# Reshaping a minibinder against a divalent cation tolerance protein

The target is a divalent cation tolerance protein from Desulfocapsaceae, possibly a single domain of it. The site centres on a helix with small residues flanked by glutamates, and on the loop that follows.

Target sequence: MEEPILISTTFERQEHAEELANSLLKRRLVACAQIQGPIKSMYWWKDSIAESVEFVLTVKTFGELYSEVEATVLAEHPYDVPEIIAEPIVHVSAGYLAWMQGEIRG

Starting minibinder, 87 residues: PPPKETVEDWSPADRALDKELARKAHAQSRRGELDPAAMRAEIRRRTRGSNPRVLAKLLRIVAALERAQAIRRARERGAGRSRSRRR

Predicted complex (target, then binder):
């Protein structure tokens, strides 16, 4: 498996985040899904700063699975163009890494 | 985050078509049977007259699935056999 990564995406509603998290876990594409929120999102939209309340889904998986996670998120996310960002996990304890490896598509 | 237009605003027919074609492409990719050109052609044909965002979304999905399938195939051809040569 390639390096461990985090992938994050955001939702307007917590239940949407839960539904996608459940889908990714059941497919064994991710080992862990954590949902945070509510958060305040601020961003440029039509020459103004827009604000919204959102929930963040963060999943732990491996780089080789990024594109399959992306495809699942694109297919199942309620937003037309959802935020999908991956970050490397630069360090992880050996026991936690072994657990992640054991839970993902074996 | 980008503009928040949602698929919930699409017609029931467009939502159903989106789900059907996305699931079909996913299934083909998981079996290693996705032909991206053929799938794109089918999507373009079947989404004529739909909200143009349906086509755009489905094409992004196919691109991601194409990459996922290519990565799986490369792993299966790799030097060491892990558990990948079981199926």
């Amino acid at each position: 498996m390639e390096e461990p990564i985090l992938i994050s995406t955001t939702f307007e509603r917590q239940e949407h985040a839960e539904e996608l998290a459940n889908s990714l876990l059941k497919r064994r594409l991710v080992a862990c899904a954590q949902i945070q929120g509510p958060i305040k999102s601020m961003y440029w939209w039509k020459d103004s700063i827009a604000e919204s309340v959102e929930f963040v889904l963060t999943v732990k998986t491996f780089g080789e699975l990024y594109s399959e996670v992306e495809a699942t998120v694109l297919a199942e996310h309620p937003y037309d163009v959802p935020e999908i960002i991956a970050e490397p996990i630069v360090h992880v304890s050996a026991g936690y890494l072994a657990w992640m490896q054991g839970e993902i598509r074996g | 985050p980008p503009p928040k237009e949602t698929v919930e605003d699409w017609s029931p027919a467009d939502r159903a078509l989106d789900k059907e074609l996305a699931r079909k492409a996913h299934a083909q990719s998981r079996r290693g049977e996705l032909d991206p050109a053929a799938m794109r052609a089918e999507i373009r044909r079947r989404t004529r007259g739909s909200n143009p965002r349906v086509l755009a979304k489905l094409l992004r999905i196919v691109a991601a699935l194409e990459r996922a399938q290519a990565i799986r195939r490369a792993r299966e051809r790799g030097a060491g056999r892990s558990r990948s040569r079981r199926r």

All structures and effects on binding described here are computed, not measured.

At the start, binder helix 3 lies along the target helix, placing I61 and A64 over the target's A71, L74 and A75, and pairing arginines with its E64, E68, E70 and D80. Helix 1 contributes H26, while the binder's N-terminal loop runs beside target P78 to V81.

## P1R/T6S

Computed binding goes up with P1R/T6S. In the binder's N-terminal loop, P1 rests on target S41 and Y43, whereas arginine finds no lasting partner. T6 only grazes the target loop, but serine hydrogen-bonds to the P78 backbone. That bond may explain the gain, though the changes are not separated. Both are carried forward.

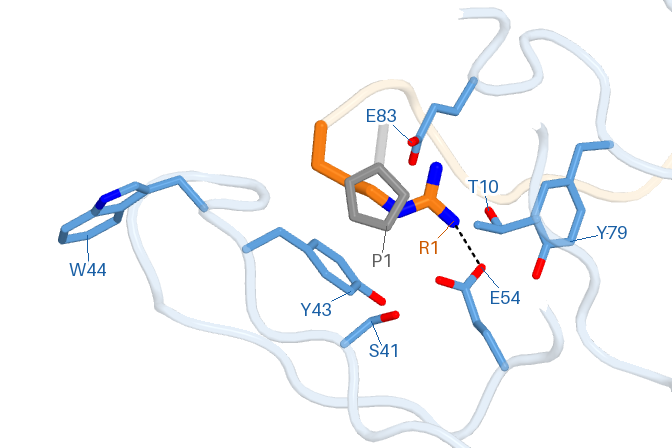
P1R, with the old side chain gray, the new one orange, and target residues including S41, Y43 and Y79 blue. These views use one predicted model apiece and draw its polar contacts as dashes; the discussion ignores those that don't recur across predictions.

## D18E/R75L

D18E/R75L ranks lower than the best design so far and is dropped. Either acid at position 18 in helix 1 merely brushes target A75. On helix 3, leucine still lies against target E64 but cannot keep R75's salt bridge, the likelier cost.

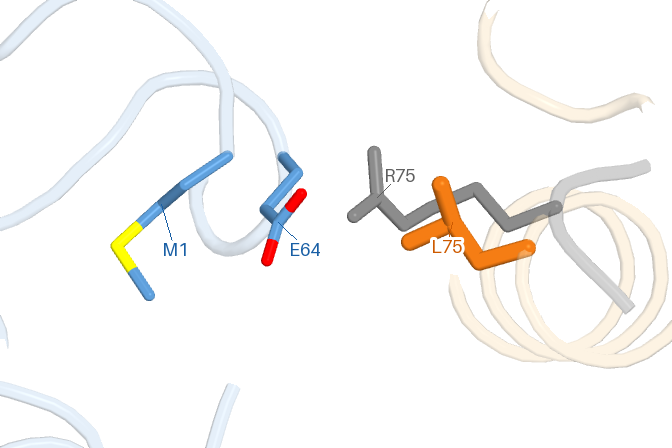
R75L beside target M1 and E64.

## K57Y/R72K

K57Y/R72K brings a large predicted loss. On helix 3, K57 normally hydrogen-bonds to the backbone of target L74 and A75, and R72 pairs with target E68. Lysine suits the exposed carbonyls at a helix end, where tyrosine may fit poorly, but the mutant cannot be placed reliably enough to tell.

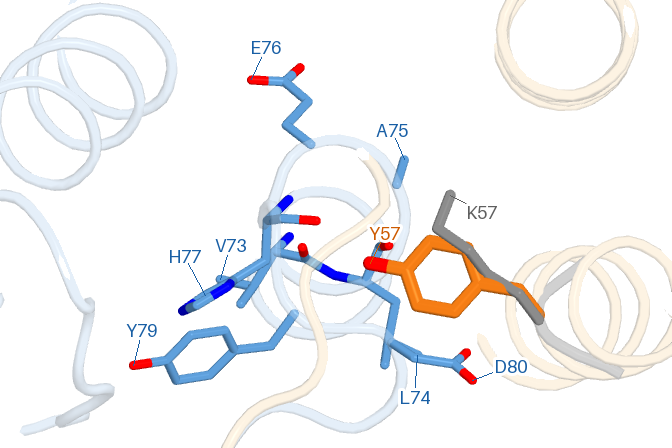
K57Y laid onto the earlier design's pose, near target L74, A75 and H77.

## V7N/A68Y

Predicted affinity decreases sharply with V7N/A68Y, and the binding geometry becomes uncertain. Beforehand, binder V7 lies against target P78 with a backbone hydrogen bond, and binder A68 sits close to target S67 and E68. Asparagine could weaken the nonpolar contact, and tyrosine could crowd the helices apart.

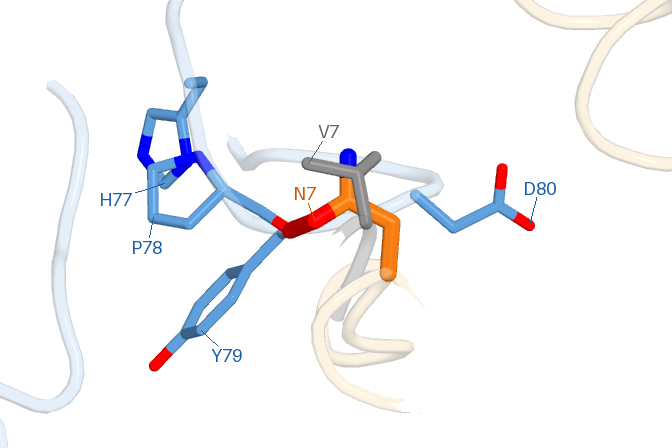
V7N by target H77, P78, Y79 and D80.

## K4P/K57R

With K4P/K57R, computed binding goes down. Proline gives up the loop lysine's salt bridge to target E54 and most of its contact with Y79. R57 extends the backbone hydrogen bonding to target H77 but stops packing against A75, and binder R53 loses its packing against target D80. These losses seem to outweigh the added bond.

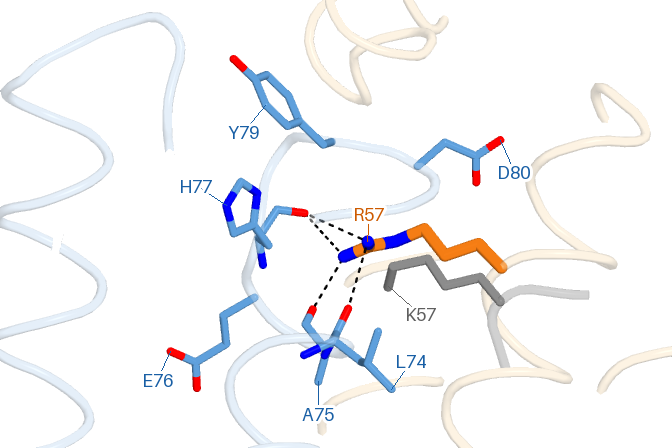
K57R with target L74, A75, H77 and D80.

## A68V/R72L

A68V/R72L ranks far lower and yields no dependable pose. Valine adds bulk where helix 3 meets target S67 and E68, while leucine cannot replace the salt bridge from R72 to E68. Either could be responsible.

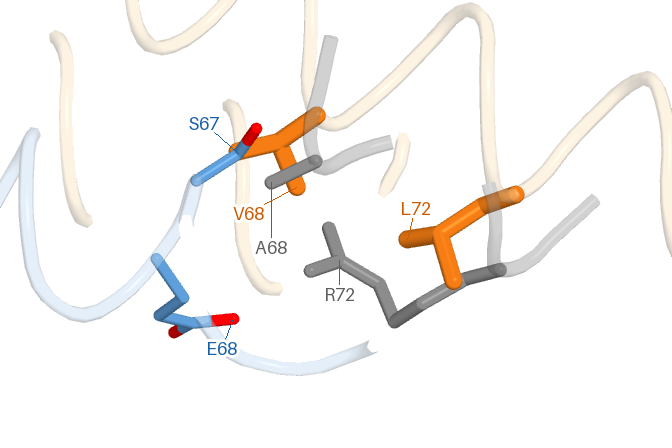
A68V and R72L opposite target S67 and E68.

## R53L/R60A

The result for R53L/R60A is a predicted loss. Both helix 3 arginines form salt bridges with target D80, and R60 also bonds to its backbone. Their replacements only skim target D80 and L74, respectively. A new hydrogen bond from binder R67 to target S67 apparently cannot make up for the missing charge pairs.

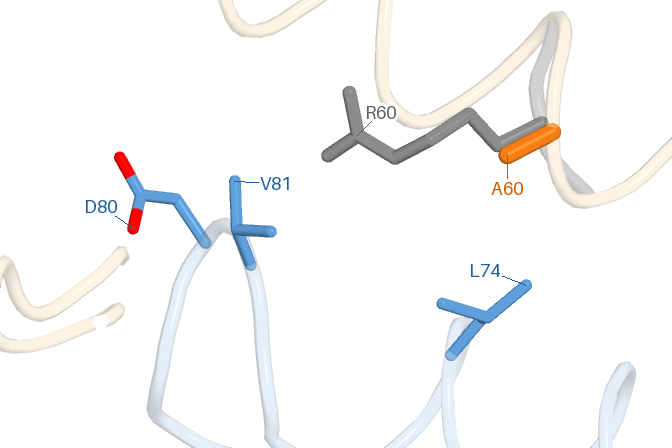
R60A near target L74, D80 and V81.

## A22I/K57I

Computed binding goes down steeply for A22I/K57I. Binder A22, on helix 1, lightly touches target A75, so isoleucine may be too large there. At 57, isoleucine has no side-chain donor for the target's carbonyls. With no trustworthy pose, both explanations remain inferences.

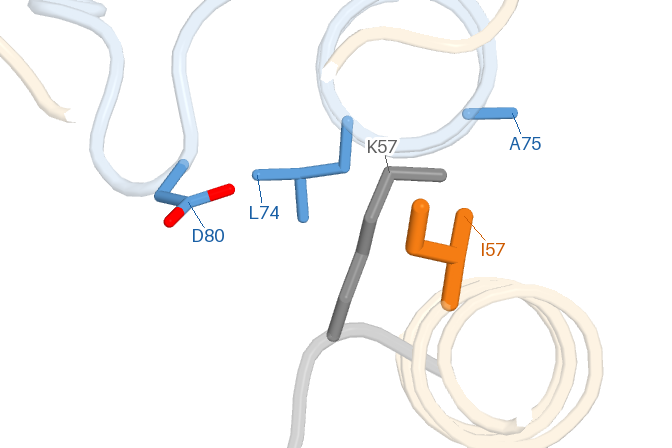
K57I next to target L74, A75 and D80.

## E8L/L65T

E8L/L65T gives a predicted gain and joins P1R/T6S in the best design so far. The local contacts do not explain it: loop position 8 loses its hydrogen bond to target H16, and position 65 on helix 3 loosens its contact with target A71.

Elsewhere, binder A22 and H26 settle against target A75, and H26 gains a hydrogen bond to T72. Binder K57 lets go of A75, and R53 packs less against D80. A closer seating of helix 1 may be the benefit.

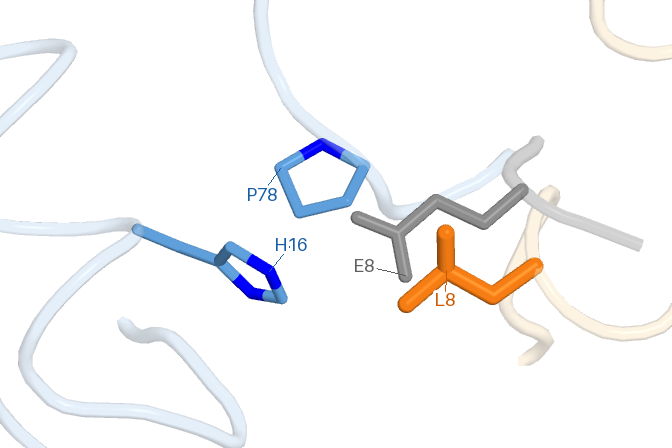
E8L near target H16 and P78.

## R1I

R1I leaves predicted affinity about the same and is not kept. Isoleucine reaches target T10 and E54, where arginine had no stable contact, but packing at this presumably mobile chain end seems to count for little.

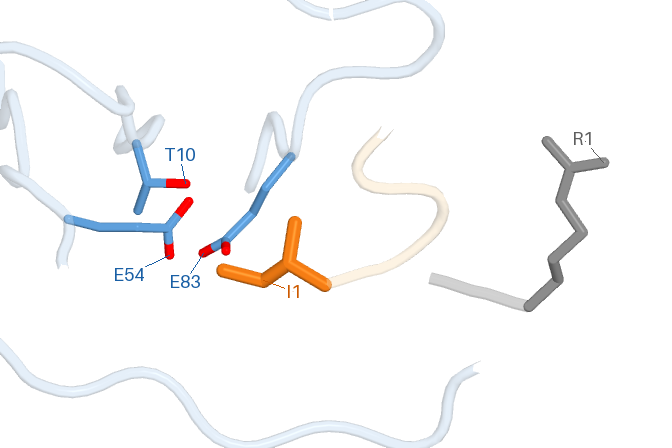
R1I near target T10, E54 and E83, with the old binder laid onto the new pose.

## R67L

R67L on its own causes a large predicted loss. The arginine reaches from helix 3 to form a salt bridge with target E70, while leucine holds on to nothing. This is the clearest suggestion that the target's acidic rim needs positive partners.

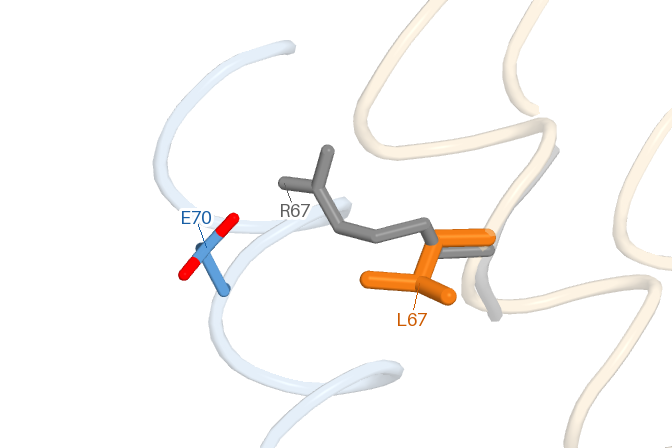
R67L opposite target E70.

## E5R

Predicted affinity increases with E5R, which is carried forward. This loop residue keeps its main-chain hydrogen bond to target D80, but no longer holds a negative charge beside that aspartate. No new salt bridge appears, so relief of repulsion is the likely reason.

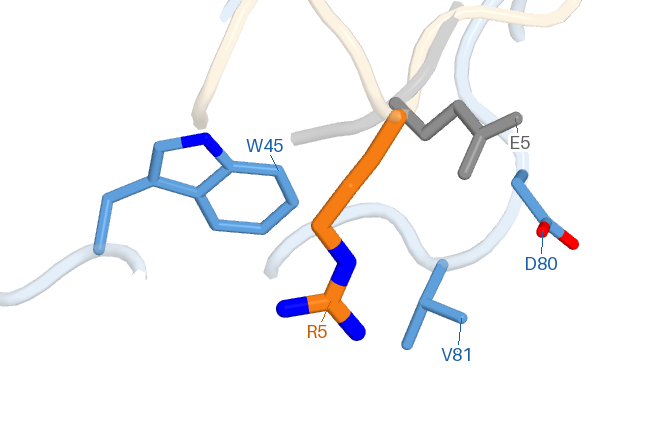
E5R with target W45, D80 and V81.

## H26F

H26F ranks far below the best design so far, which now includes E5R. The helix 1 histidine fits against target A71, T72 and A75 and hydrogen-bonds to T72. Phenylalanine cannot make that bond and lies against target R27 and A71 instead. Binder W10 and K57 also lose their packing on target D80, despite new polar contacts from K57 and R75. The polar ring probably helps position the binder.

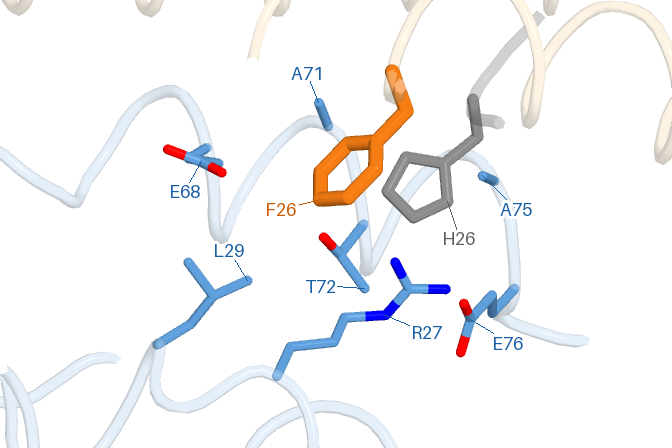
H26F among target R27, A71, T72 and A75.

## H26F/A79L

For H26F/A79L, computed binding again goes down a long way. Binder position 79, late in helix 3, has no persistent target contact before or after. F26 stays against target A71 and T72 but lacks the hydrogen bond and the A75 contact, so touching T72 seems insufficient.

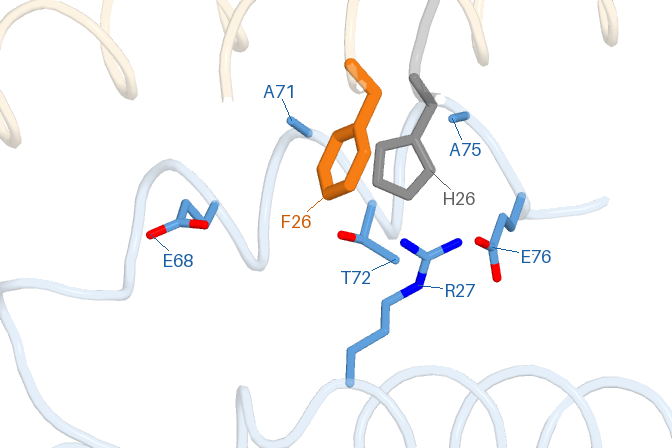
H26F beside target A71, T72 and A75.

## H26F/R86S

A large predicted loss also follows H26F/R86S. Neither residue at binder position 86, near the C-terminus, engages the target. F26 again leans on target R27 and A71 without bonding to T72, which points to the missing histidine as the shared cause.

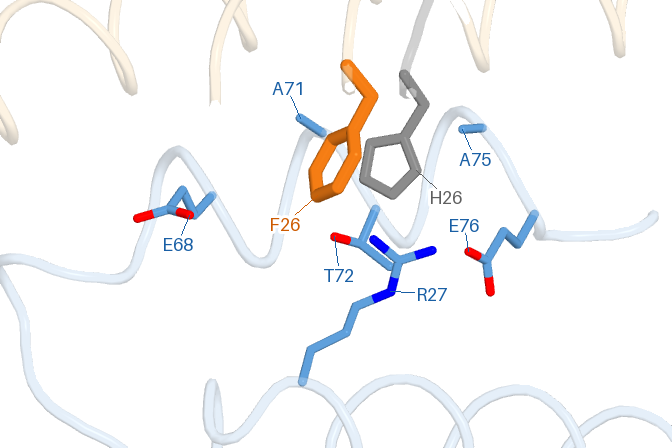
H26F with target R27, E68, A71 and T72.

## P36A

Computed binding is essentially unchanged by P36A, and proline stays. This fits a helix 2 position where neither side chain makes lasting contact with the target.

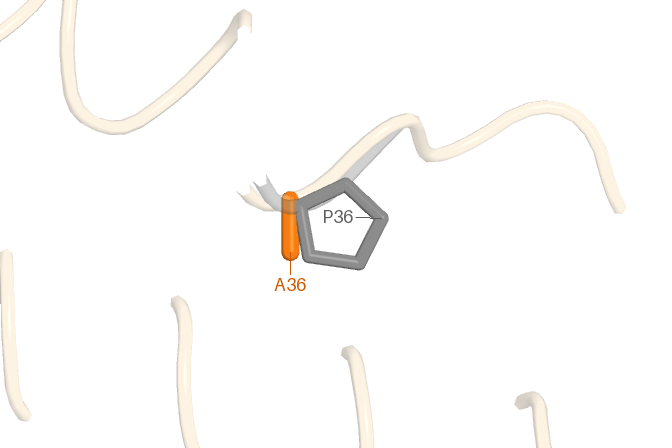
P36A, with no target residue close enough to draw.

## The design with P1R/E5R/T6S/E8L/L65T

The best design overall carries P1R/E5R/T6S/E8L/L65T. It ranks far higher than the start, and its interface is predicted with confidence.

Final sequence: RPPKRSVLDWSPADRALDKELARKAHAQSRRGELDPAAMRAEIRRRTRGSNPRVLAKLLRIVAATERAQAIRRARERGAGRSRSRRR

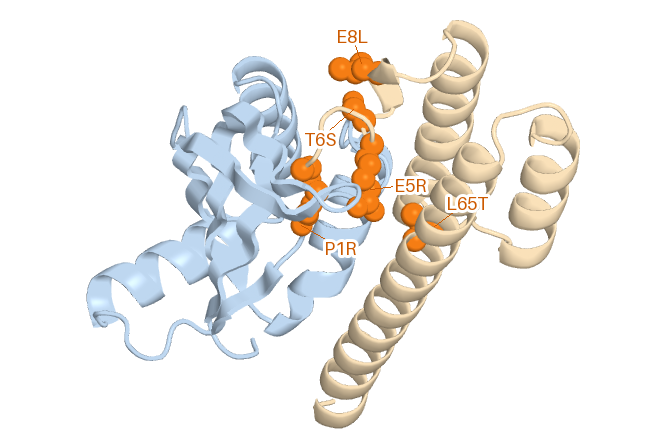
The final complex, with the target pale blue, the binder pale orange and side chains that differ from the start as orange spheres.

## What this target wants

The predictions favor a compact centre surrounded by positive charge. Binder A22, I61 and A64 cover the target's A71, L74 and A75, and histidine at 26 adds a hydrogen bond to T72. Around them, arginine is favored at 67 for target E70 and, on the evidence of paired changes, at 53 and 60 for D80, 72 for E68 and 75 near E64. Paired changes also support keeping lysine at 57 and a small alanine at 68.

Along the target's P78 to D80 loop, the models favor backbone pairing through binder positions 5 and 7, with arginine preferred to glutamate at 5 and valine retained at 7. They argue against an acid beside D80, phenylalanine at 26, added bulk at 68, and hydrophobic replacements for the arginines facing the acidic rim.